# Antibody design against translation initiation factor IF-1

The target is translation initiation factor IF-1: MKGNRKRKRKDITRENTRQESLESTKDSAIRVPGIALESLPGNLFTVELTENGHKVVAYLAGKMMKHKIWVLPGDQVTVELSPYDLSRGRIIWRKPEK

Starting antibody Fv (chains H: and L:, each numbered sequentially; unprefixed residues are the target's): VH: QVQLQESGPGLVAPSQSLSITCTVSGFSLTSYGVNWVRQPPGKGLEWLGMIAYNGGTGYNSALKSRLSISKDNSKSQVFLKMNSLHTDDTARYYCARGRFFNFAYWGQGTTVTVSS VL: DIVLTQSPASLSASVGETVTITCRASGNIDNELAWYQQKQGKSPQLLVYYASRLEDGVPSRFSGSGSGTQYSLKINSLQPDDFGSYYCQHDDEYTTFGGGTKLEIK

Predicted starting complex, target first:
């Protein structure tokens, strides 16, 4: 979810001065860094969140599969956490390999 | 066992306000968000809004000016408030718990009739 | 905002037949689509999420497919217990449901 990014102290750029966000958007959209730990049945992944060490179960977001982006154990990823289920999310980005 | 139970007024007059309580058990509101969905008699499902585990909210844009969703984590209760009721607000109102980004657990729903 | 259009609005079929219900999105939703079954007088039940993943406990005769803007729910070998209404759902900034498809047994 592209939440309402209005008047936060950490964001002083053009985004703060030009809010296109919806007044009633799901401002609970949380995108956090993690490390893919293992692949699970059904094309799911266990991901350890970098900031707190918690483990979540996530599937690859459609955009990643559309662009043929694979995730393997050890990959650095960004997870969009479900606002409805703290232990679940979807992988929306993988750090490119060199 | 995950359970959700809606409790509402049944009958409400037009122009008044609606309050419905969703009481949950088997999970914590600090770990799971709750969605509100209604269904007018003989019609389809309409999403109303949600409250996330961290308290963030989102609303159906067509109804946002009349809706408010809040919760009390310690009482395991989620509250739906809707102002300025119309007869078109007659519906069965559900609360639902998410799993991933979809609604895996639903309450039985409570019927609200808006009539003078 | 994404609008979901389901077709047909209602459908009659015999036990043992295979039926397909469709859901068209007004824009690309990248497989972020779910299907629900609602039996008469009951709450909705999640059948399929992420376009094609079956929820635990759902019979394998149900299957979801599609990509982009076009999605389908297929029910093989229709059983008497399958009649009711079916809804597609997309979750993004907003959650939206399709208008529903009522499946009646002949």
């Amino acid at each position: 979810m592209k939440g309402n990014r209005k008047r936060k102290r950490k964001d002083i750029t053009r985004e703060n001065t030009r809010q296109e966000s919806l007044e009633s958007t799901k401002d609970s959209a949380i995108r956090v860094p993690g490390i893919a730990l293992e692949s699970l049945p059904g094309n799911l992944f266990t991901v350890e969140l970098t900031e707190n060490g918690h483990k979540v179960v996530a599937y690859l977001a459609g955009k990643m599969m559309k662009h043929k982006i694979w995730v393997l154990p050890g990959d650095q990823v960004t997870v969009e956490l479900s606002p409805y289920d703290l232990s679940r999310g979807r992988i929306i980005w993988r750090k490119p390999e060199k | 066992q995950v359970q959700l139970q809606e409790s509402g007024p049944g009958l409400v007059a037009p122009s008044q306000s609606l309050s419905i309580t969703c009481t949950v058990s088997g999970f914590s509101l600090t770990s799971y968000g709750v969605n509100w969905v209604r269904q007018p008699p003989g019609k389809g499902l309409e999403w109303l809004g949600m409250i996330a585990y961290n308290g963030g909210t989102g609303y159906n844009s067509a109804l946002k000016s009349r809706l408010s969703i809040s919760k009390d984590n310690s009482k395991s209760q989620v509250f739906l408030k809707m102002n300025s009721l119309h007869t078109d607000d007659t519906a069965r109102y559900y609360c639902a718990r998410g799993r991933f980004f979809n609604f895996a657990y639903w309450g039985q729903g409570t019927t609200v009739t808006v009539s003078s | 905002d994404i609008v979901l259009t389901q077709s047909p609005a209602s459908l009659s079929a015999s036990v043992g037949e295979t039926v397909t219900i469709t859901c068209r999105a007004s824009g690309n939703i990248d497989n972020e689509l779910a299907w629900y079954q609602q039996k008469q007088g009951k709450s909705p039940q999640l059948l399929v999420y992420y376009a094609s993943r079956l929820e635990d406990g759902v019979p394998s005769r149900f299957s979801g497919s599609g990509s982009g803007t076009q999605y389908s729910l297929k029910i093989n070998s229709l059983q008497p217990d399958d009649f009711g209404s079916y809804y597609c759902q997309h979750d993004d900034e907003y959650t939206t449901f399709g208008g529903g498809t009522k499946l009646e047994i002949k």

Every structure and outcome here is a computer prediction, and none has been confirmed by experiment.

1. H:Phe101, in CDR-H3, lies against Tyr59, Leu81, Ser82, Pro83, Gly89 and Arg90. If the starting design acquires H:p.Phe101Glu, which way does binding move? Prediction: downward, most likely. The mutant has no reliable pose, but a charged carboxylate is probably a poor substitute for a ring among the target's tyrosine and proline.

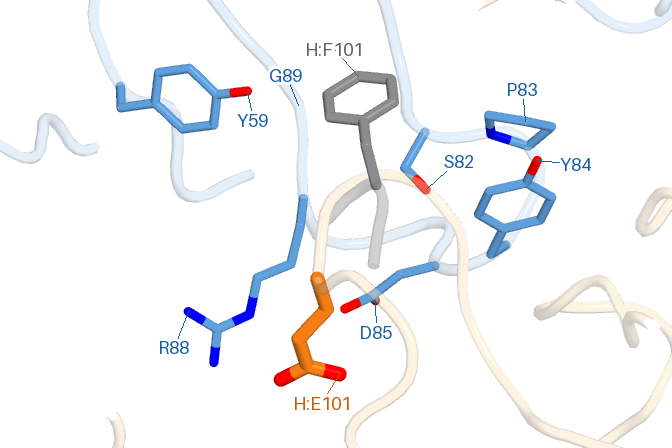
H:p.Phe101Glu on the earlier pose near Tyr59 and Pro83, with the old side chain gray, the new one orange and target residues blue. Throughout, dashed lines are the polar contacts of just the one model drawn; the text counts only contacts that most of the models share.

2. H:Phe103 rests on Tyr84. Could H:p.Phe103Leu cost the binder some grip? Prediction: yes, the grip loosens. The model cannot place this mutant with confidence. Leucine keeps the hydrophobic character, so the ring's size or flatness may matter.

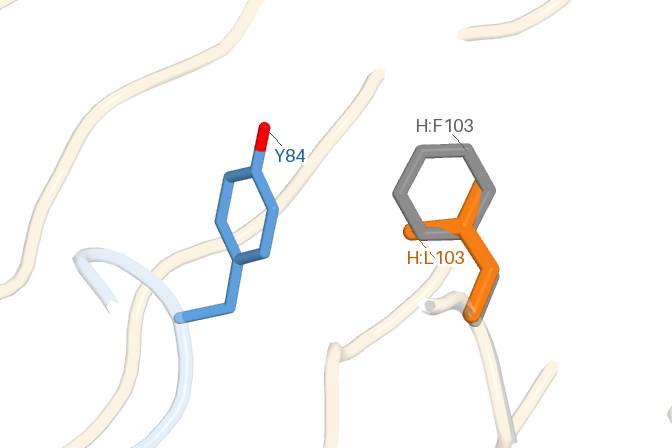
H:p.Phe103Leu on the earlier pose beside Tyr84.

3. H:Met50 touches Lys26, Pro83 and Tyr84, while H:Arg99 sits near the like-charged Arg88. How does binding change with H:p.Met50Tyr and H:p.Arg99Lys together? Prediction: it improves greatly, and this mutant becomes the current lead. H:Tyr50 gives up Pro83 but reaches Ser28 with a hydrogen bond, and H:Lys99 packs against Arg88 despite their shared charge. L:Glu32 and L:Glu93 also gain hydrogen bonds. Either mutation could be responsible.

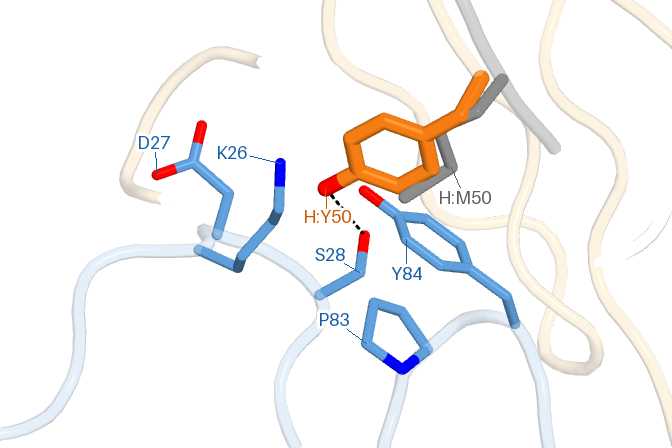
H:p.Met50Tyr with Lys26, Ser28 and Tyr84.

4. H:Gly33 forms a backbone hydrogen bond with Tyr84, and L:Arg53 bonds to the Gly42 backbone and touches Leu44. Suppose the current lead takes on H:p.Gly33Ala and L:p.Arg53Tyr: where does binding go? Prediction: steeply downward, with no dependable pose. A methyl could crowd the close backbone approach, or the tyrosine could fit badly; this pair cannot tell us which.

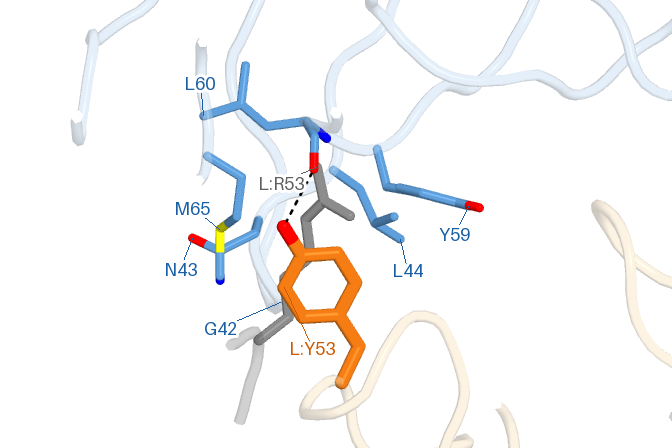
L:p.Arg53Tyr with Gly42, Asn43 and Leu44.

5. H:Phe101 now contacts Tyr59, Ser82, Pro83, Gly89 and Arg90. Could H:p.Phe101Ala weaken the hold? Prediction: yes, severely. The pose is uncertain, but a lone methyl presumably leaves empty most of the space that the ring fills.

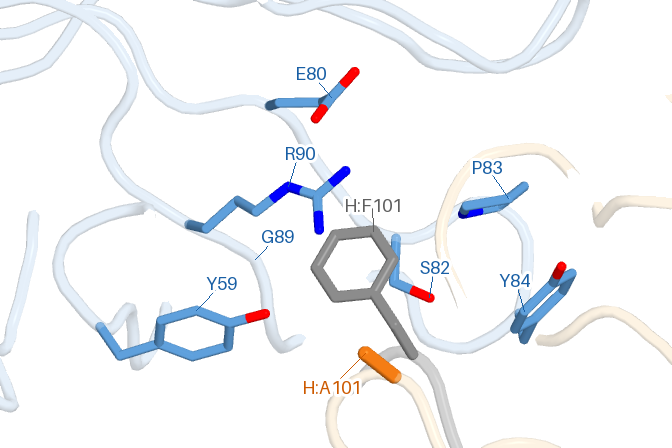
H:p.Phe101Ala on the earlier pose near Tyr59, Pro83 and Arg90.

6. H:Asn54 grazes Ser28 and Ile30. H:Phe100 packs against Val57, Tyr59 and Arg88, and its backbone bonds to Ser82 and Asp85. Which direction does binding take with H:p.Asn54Thr and H:p.Phe100Ile? Prediction: it deteriorates sharply, and no convincing pose emerges. The phenylalanine has more contacts to lose, making its replacement the likelier cause, though neither mutation is isolated.

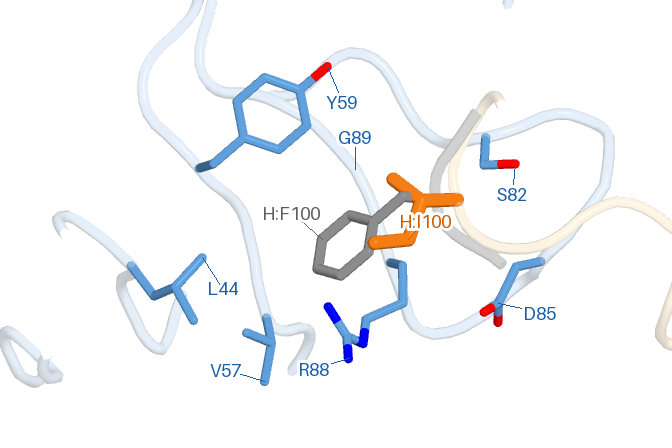
H:p.Phe100Ile with Val57, Tyr59 and Arg88.

7. Return to H:Phe101, among Tyr59, Ser82, Pro83, Gly89 and Arg90. If the current lead acquires H:p.Phe101Trp, which way does binding move? Prediction: strongly upward, and the mutation is carried forward. Tryptophan keeps those neighbours and adds Glu80 and Leu81, while H:Phe100 picks up Gly89. The larger indole appears to fill the site more completely.

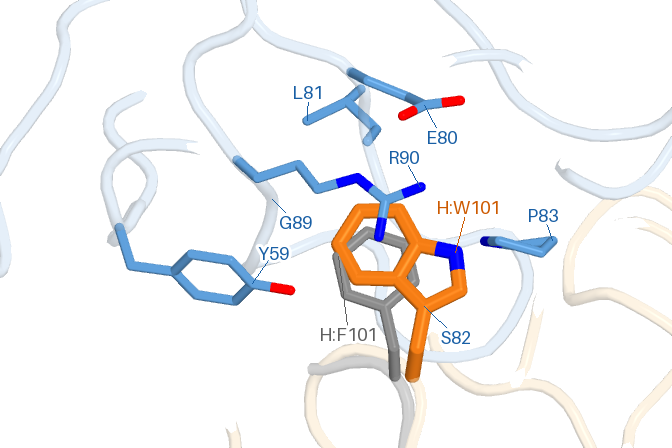
H:p.Phe101Trp with Tyr59, Glu80, Leu81 and Arg90.

8. H:Phe100 lies on Val57, Tyr59, Arg88 and Gly89, with backbone bonds to Ser82 and Asp85. Could H:p.Phe100Pro cost some grip? Prediction: yes, a great deal, and the pose becomes unreliable. Proline lacks both the aromatic ring and a backbone NH, and it constrains the loop, so packing and hydrogen bonding may suffer together.

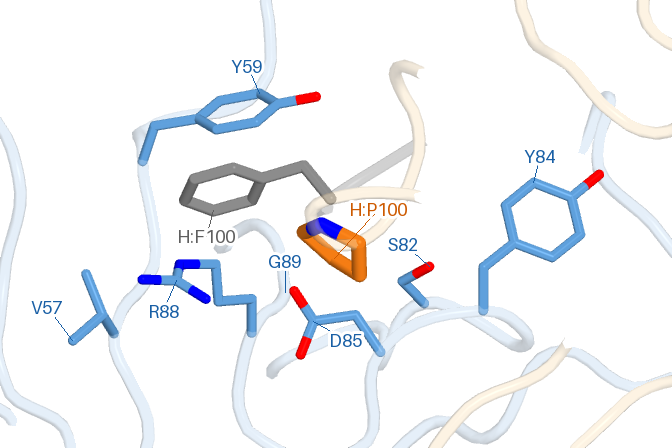
H:p.Phe100Pro on the earlier pose near Tyr59, Ser82 and Asp85.

9. H:Tyr53 covers Ile30 and the stretch from Ser82 to Leu86, bonding to the backbones of Ser82 and Pro83. H:Asn54 only brushes Ser28 and Ile30. What do H:p.Tyr53Met and H:p.Asn54Leu do to binding? Prediction: it falls sharply. Methionine retains just Pro83, Tyr84 and Leu86, without either hydrogen bond, and leucine skims Ile30. Losing the ring is a plausible cause, but the leucine may contribute.

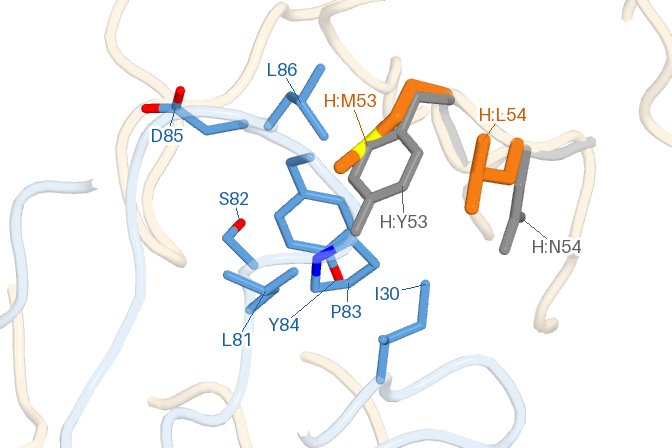
H:p.Tyr53Met and H:p.Asn54Leu with Ile30, Pro83 and Leu86.

10. H:Lys99 leans on Arg88. L:Asp91 makes a salt bridge with Lys26, and both touches and hydrogen-bonds to Tyr84. Imagine H:p.Lys99Tyr and L:p.Asp91Glu in the current lead: where does binding go? Prediction: far downward. Removing a like-charge pairing and keeping an acid both sound harmless, and without a trustworthy pose the contacts offer no explanation.

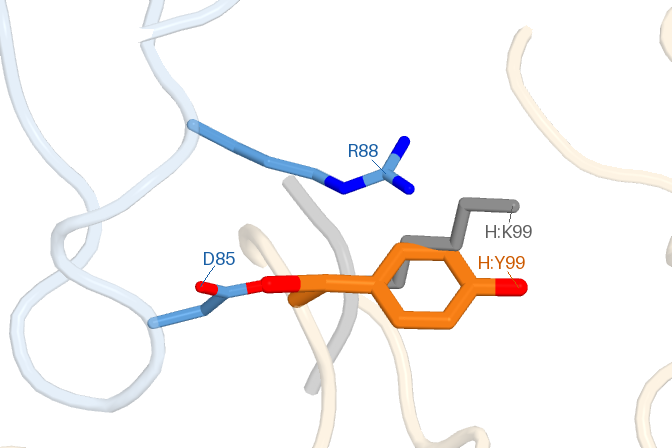
H:p.Lys99Tyr with Asp85 and Arg88.

11. L:Arg53 bonds to the Gly42 and Asn43 backbones and touches Leu44, while L:Asp91 engages Lys26 and Tyr84. Could L:p.Arg53Asn with L:p.Asp91Trp loosen the hold? Prediction: no, it tightens, and both mutations join the current lead. L:Asn53 packs on Gly42 and keeps that bond. L:Trp91 gives up the aspartate's contacts and hydrogen-bonds to Tyr59. H:Trp101 now reaches Tyr84, H:Tyr50 trades Lys26 for Pro83, and H:Phe100 trades Gly89 for Ala58. This repacking may outweigh the lost salt bridge, though the credit cannot be divided.

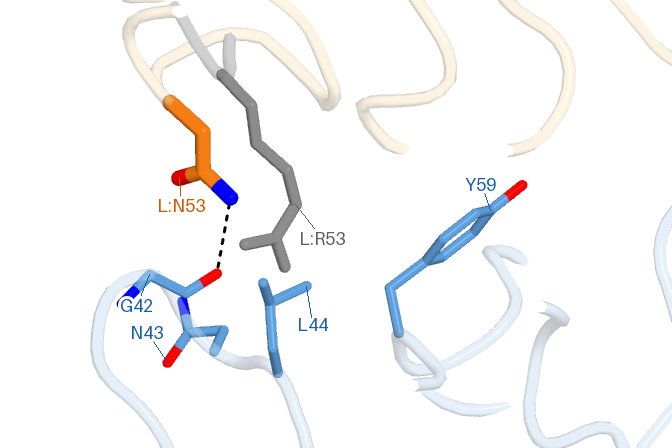
L:p.Arg53Asn with Gly42, Asn43 and Leu44.

12. H:Trp101 touches Tyr59, Glu80 through Tyr84, Gly89 and Arg90. In which direction does H:p.Trp101Tyr shift binding? Prediction: downward. Tyrosine gains a hydrogen bond to the Glu80 backbone but loses packing on Glu80, Leu81 and Tyr84, and H:Lys99 leaves Arg88. The new bond apparently cannot repay the lost surface.

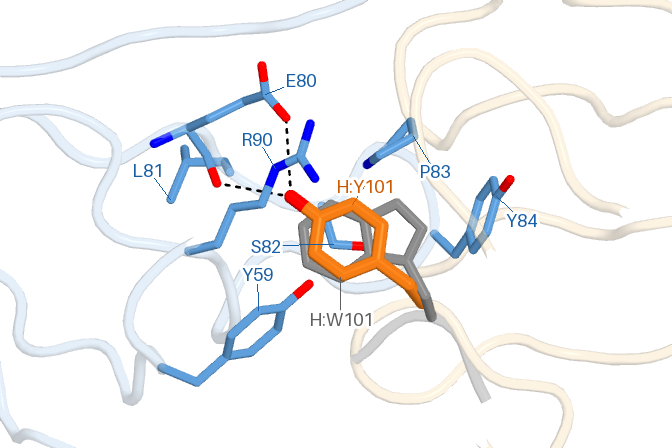
H:p.Trp101Tyr with Glu80, Leu81 and Tyr84.

13. H:Tyr32 rests on Asp85, and H:Tyr53 spans Ile30 and Ser82 through Leu86. If the current lead acquires H:p.Tyr32Met and H:p.Tyr53Asp, which way does binding move? Prediction: down, most likely. Methionine still meets Asp85, but aspartate keeps only Leu86, and H:Ser31 loses its backbone bond to that residue. A short acid probably suits this partly hydrophobic patch poorly, although the methionine is not tested alone.

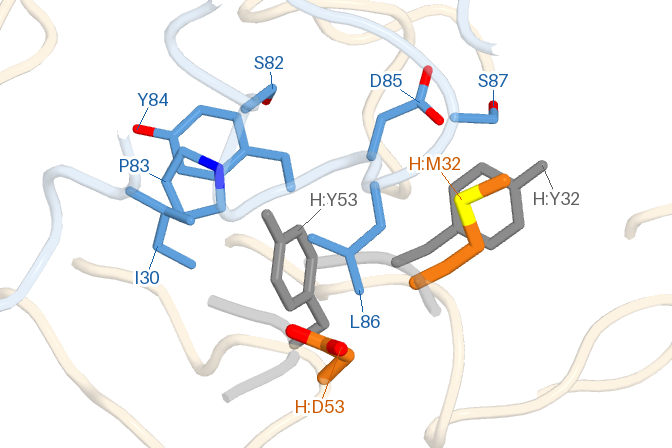
H:p.Tyr53Asp and H:p.Tyr32Met with Pro83, Asp85 and Leu86.

14. H:Trp101 reaches Glu80, Leu81 and Tyr84 among its other neighbours. Could the reversion H:p.Trp101Phe cost some grip? Prediction: yes, the grip slackens. Phenylalanine loses those residues while keeping Tyr59, Ser82, Pro83, Gly89 and Arg90. As with tyrosine, a single ring seems too small to cover the site.

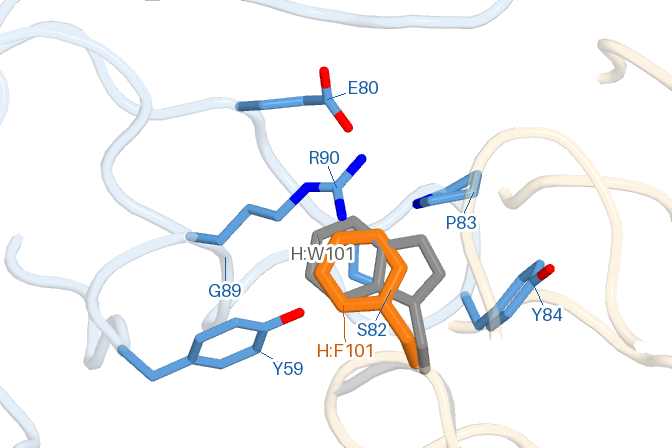
H:p.Trp101Phe with Tyr59, Glu80 and Tyr84.

15. H:Tyr53 lies along Ile30 and Ser82 through Leu86, bonding to the Ser82 and Pro83 backbones. Does H:p.Tyr53Phe move binding in either direction? Prediction: it stays about level, and the current lead keeps tyrosine. Phenylalanine loses the Ser82 bond and some packing, but retains Ile30, Leu86 and Pro83, including the backbone bond to Pro83. The ring appears to matter more than its hydroxyl.

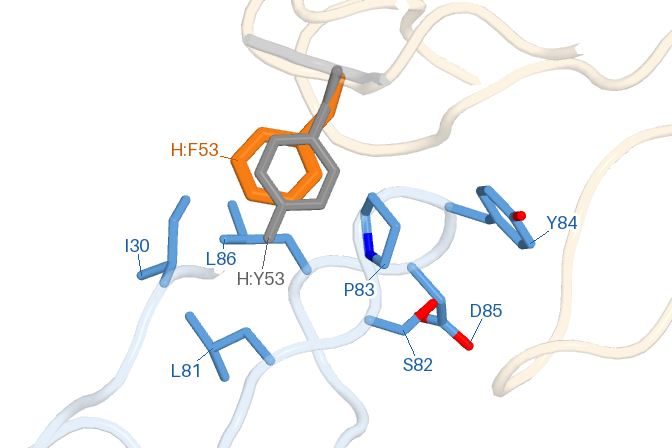
H:p.Tyr53Phe with Ile30, Ser82, Pro83 and Leu86.

16. L:Asn53 touches Gly42 and bonds to its backbone. Suppose we introduce L:p.Asn53Gln: where does binding go? Prediction: downward. Glutamine still touches Gly42, but the hydrogen bond disappears. The extra methylene probably puts the amide out of position.

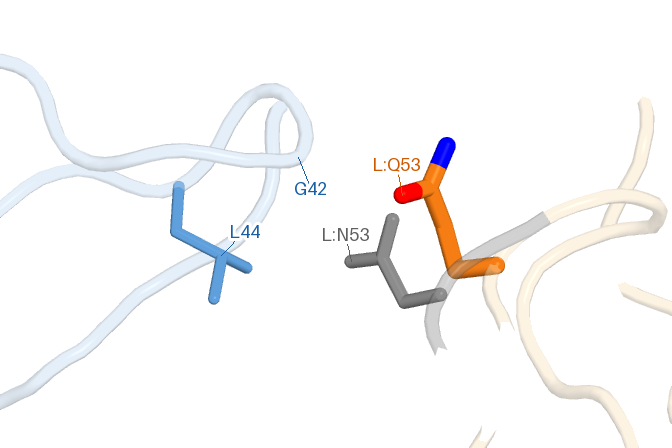
L:p.Asn53Gln with Gly42 and Leu44.

17. H:Trp101 fills the site around Tyr59, Glu80 through Tyr84, Gly89 and Arg90, and L:Asp30 touches Gly62. Could H:p.Trp101Tyr with L:p.Asp30Glu weaken the hold? Prediction: yes, it weakens. Glutamate extends to Lys66, while tyrosine repeats the contacts of mutant 12. The tyrosine alone already lowers predicted binding, and the glutamate does not rescue it.

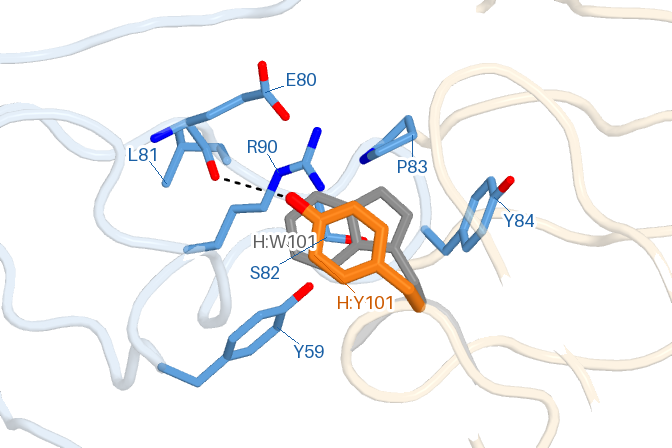
H:p.Trp101Tyr with Glu80, Leu81 and Tyr84, the earlier binder laid onto the new pose.

18. H:Phe100 packs against Val57, Ala58, Tyr59 and Arg88, and the framework residue L:Tyr49 grazes Leu44. How does binding respond to H:p.Phe100Leu and L:p.Tyr49Val? Prediction: it deteriorates greatly. Leucine preserves the backbone bonds to Ser82 and Asp85 and gains Gly89, but loses Val57 and Ala58. Valine makes no consistent target contact. Backbone bonding may be insufficient without the ring, though the framework mutation could share the blame.

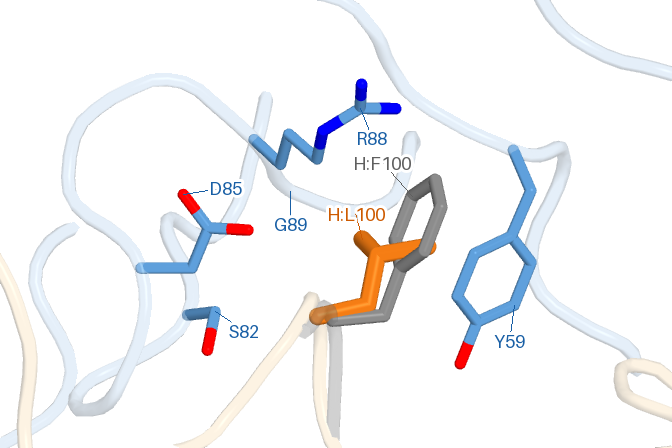
H:p.Phe100Leu with Tyr59, Ser82, Asp85 and Arg88, the earlier binder laid onto the new pose.

The best design overall is mutant 11, which carries H:p.Met50Tyr, H:p.Arg99Lys, H:p.Phe101Trp, L:p.Arg53Asn and L:p.Asp91Trp. Its interface is modelled with confidence, and it is predicted to bind far better than the starting design.

Its sequence is: VH: QVQLQESGPGLVAPSQSLSITCTVSGFSLTSYGVNWVRQPPGKGLEWLGYIAYNGGTGYNSALKSRLSISKDNSKSQVFLKMNSLHTDDTARYYCARGKFWNFAYWGQGTTVTVSS VL: DIVLTQSPASLSASVGETVTITCRASGNIDNELAWYQQKQGKSPQLLVYYASNLEDGVPSRFSGSGSGTQYSLKINSLQPDDFGSYYCQHWDEYTTFGGGTKLEIK

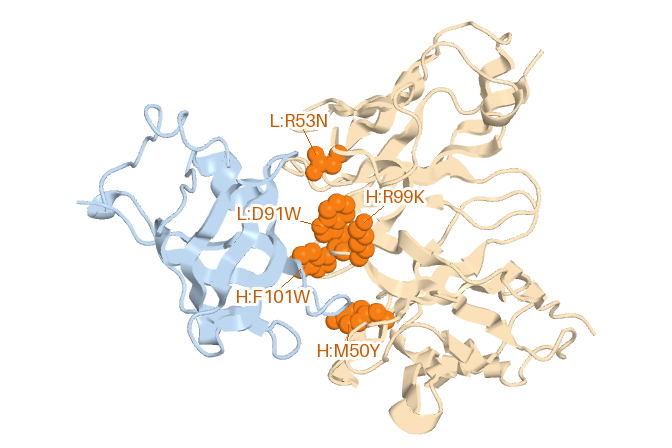
The whole final complex, with the target pale blue, the binder pale orange and side chains that differ from the start as orange spheres.

So what does this target want? The predictions favor aromatic side chains gathered around Tyr59 and the stretch from Glu80 to Arg90. The clearest preference is at H:101, where tryptophan outperforms phenylalanine and tyrosine. They also favor H:Phe100 against the Val57 to Tyr59 strand, H:Phe103 on Tyr84, and either tyrosine or phenylalanine at H:53 over Ile30, Pro83 and Leu86.

Around this core, the favored design has backbone hydrogen bonds from H:Ser31, H:Gly33 and H:Phe100, salt bridges from L:Glu32 and L:Asp92 to Arg90, and a short amide at L:53 for the Gly42 backbone. H:Tyr50 with H:Lys99, and L:Trp91 with L:Asn53, are supported as pairs.

The predictions argue against small or acidic residues at H:101, proline at H:100, leucine at H:103 and glutamine at L:53. Other non-aromatic replacements at H:100 and H:53 also fare poorly, though only in combined mutants. Above all, avoid giving up broad aromatic packing for a single new hydrogen bond.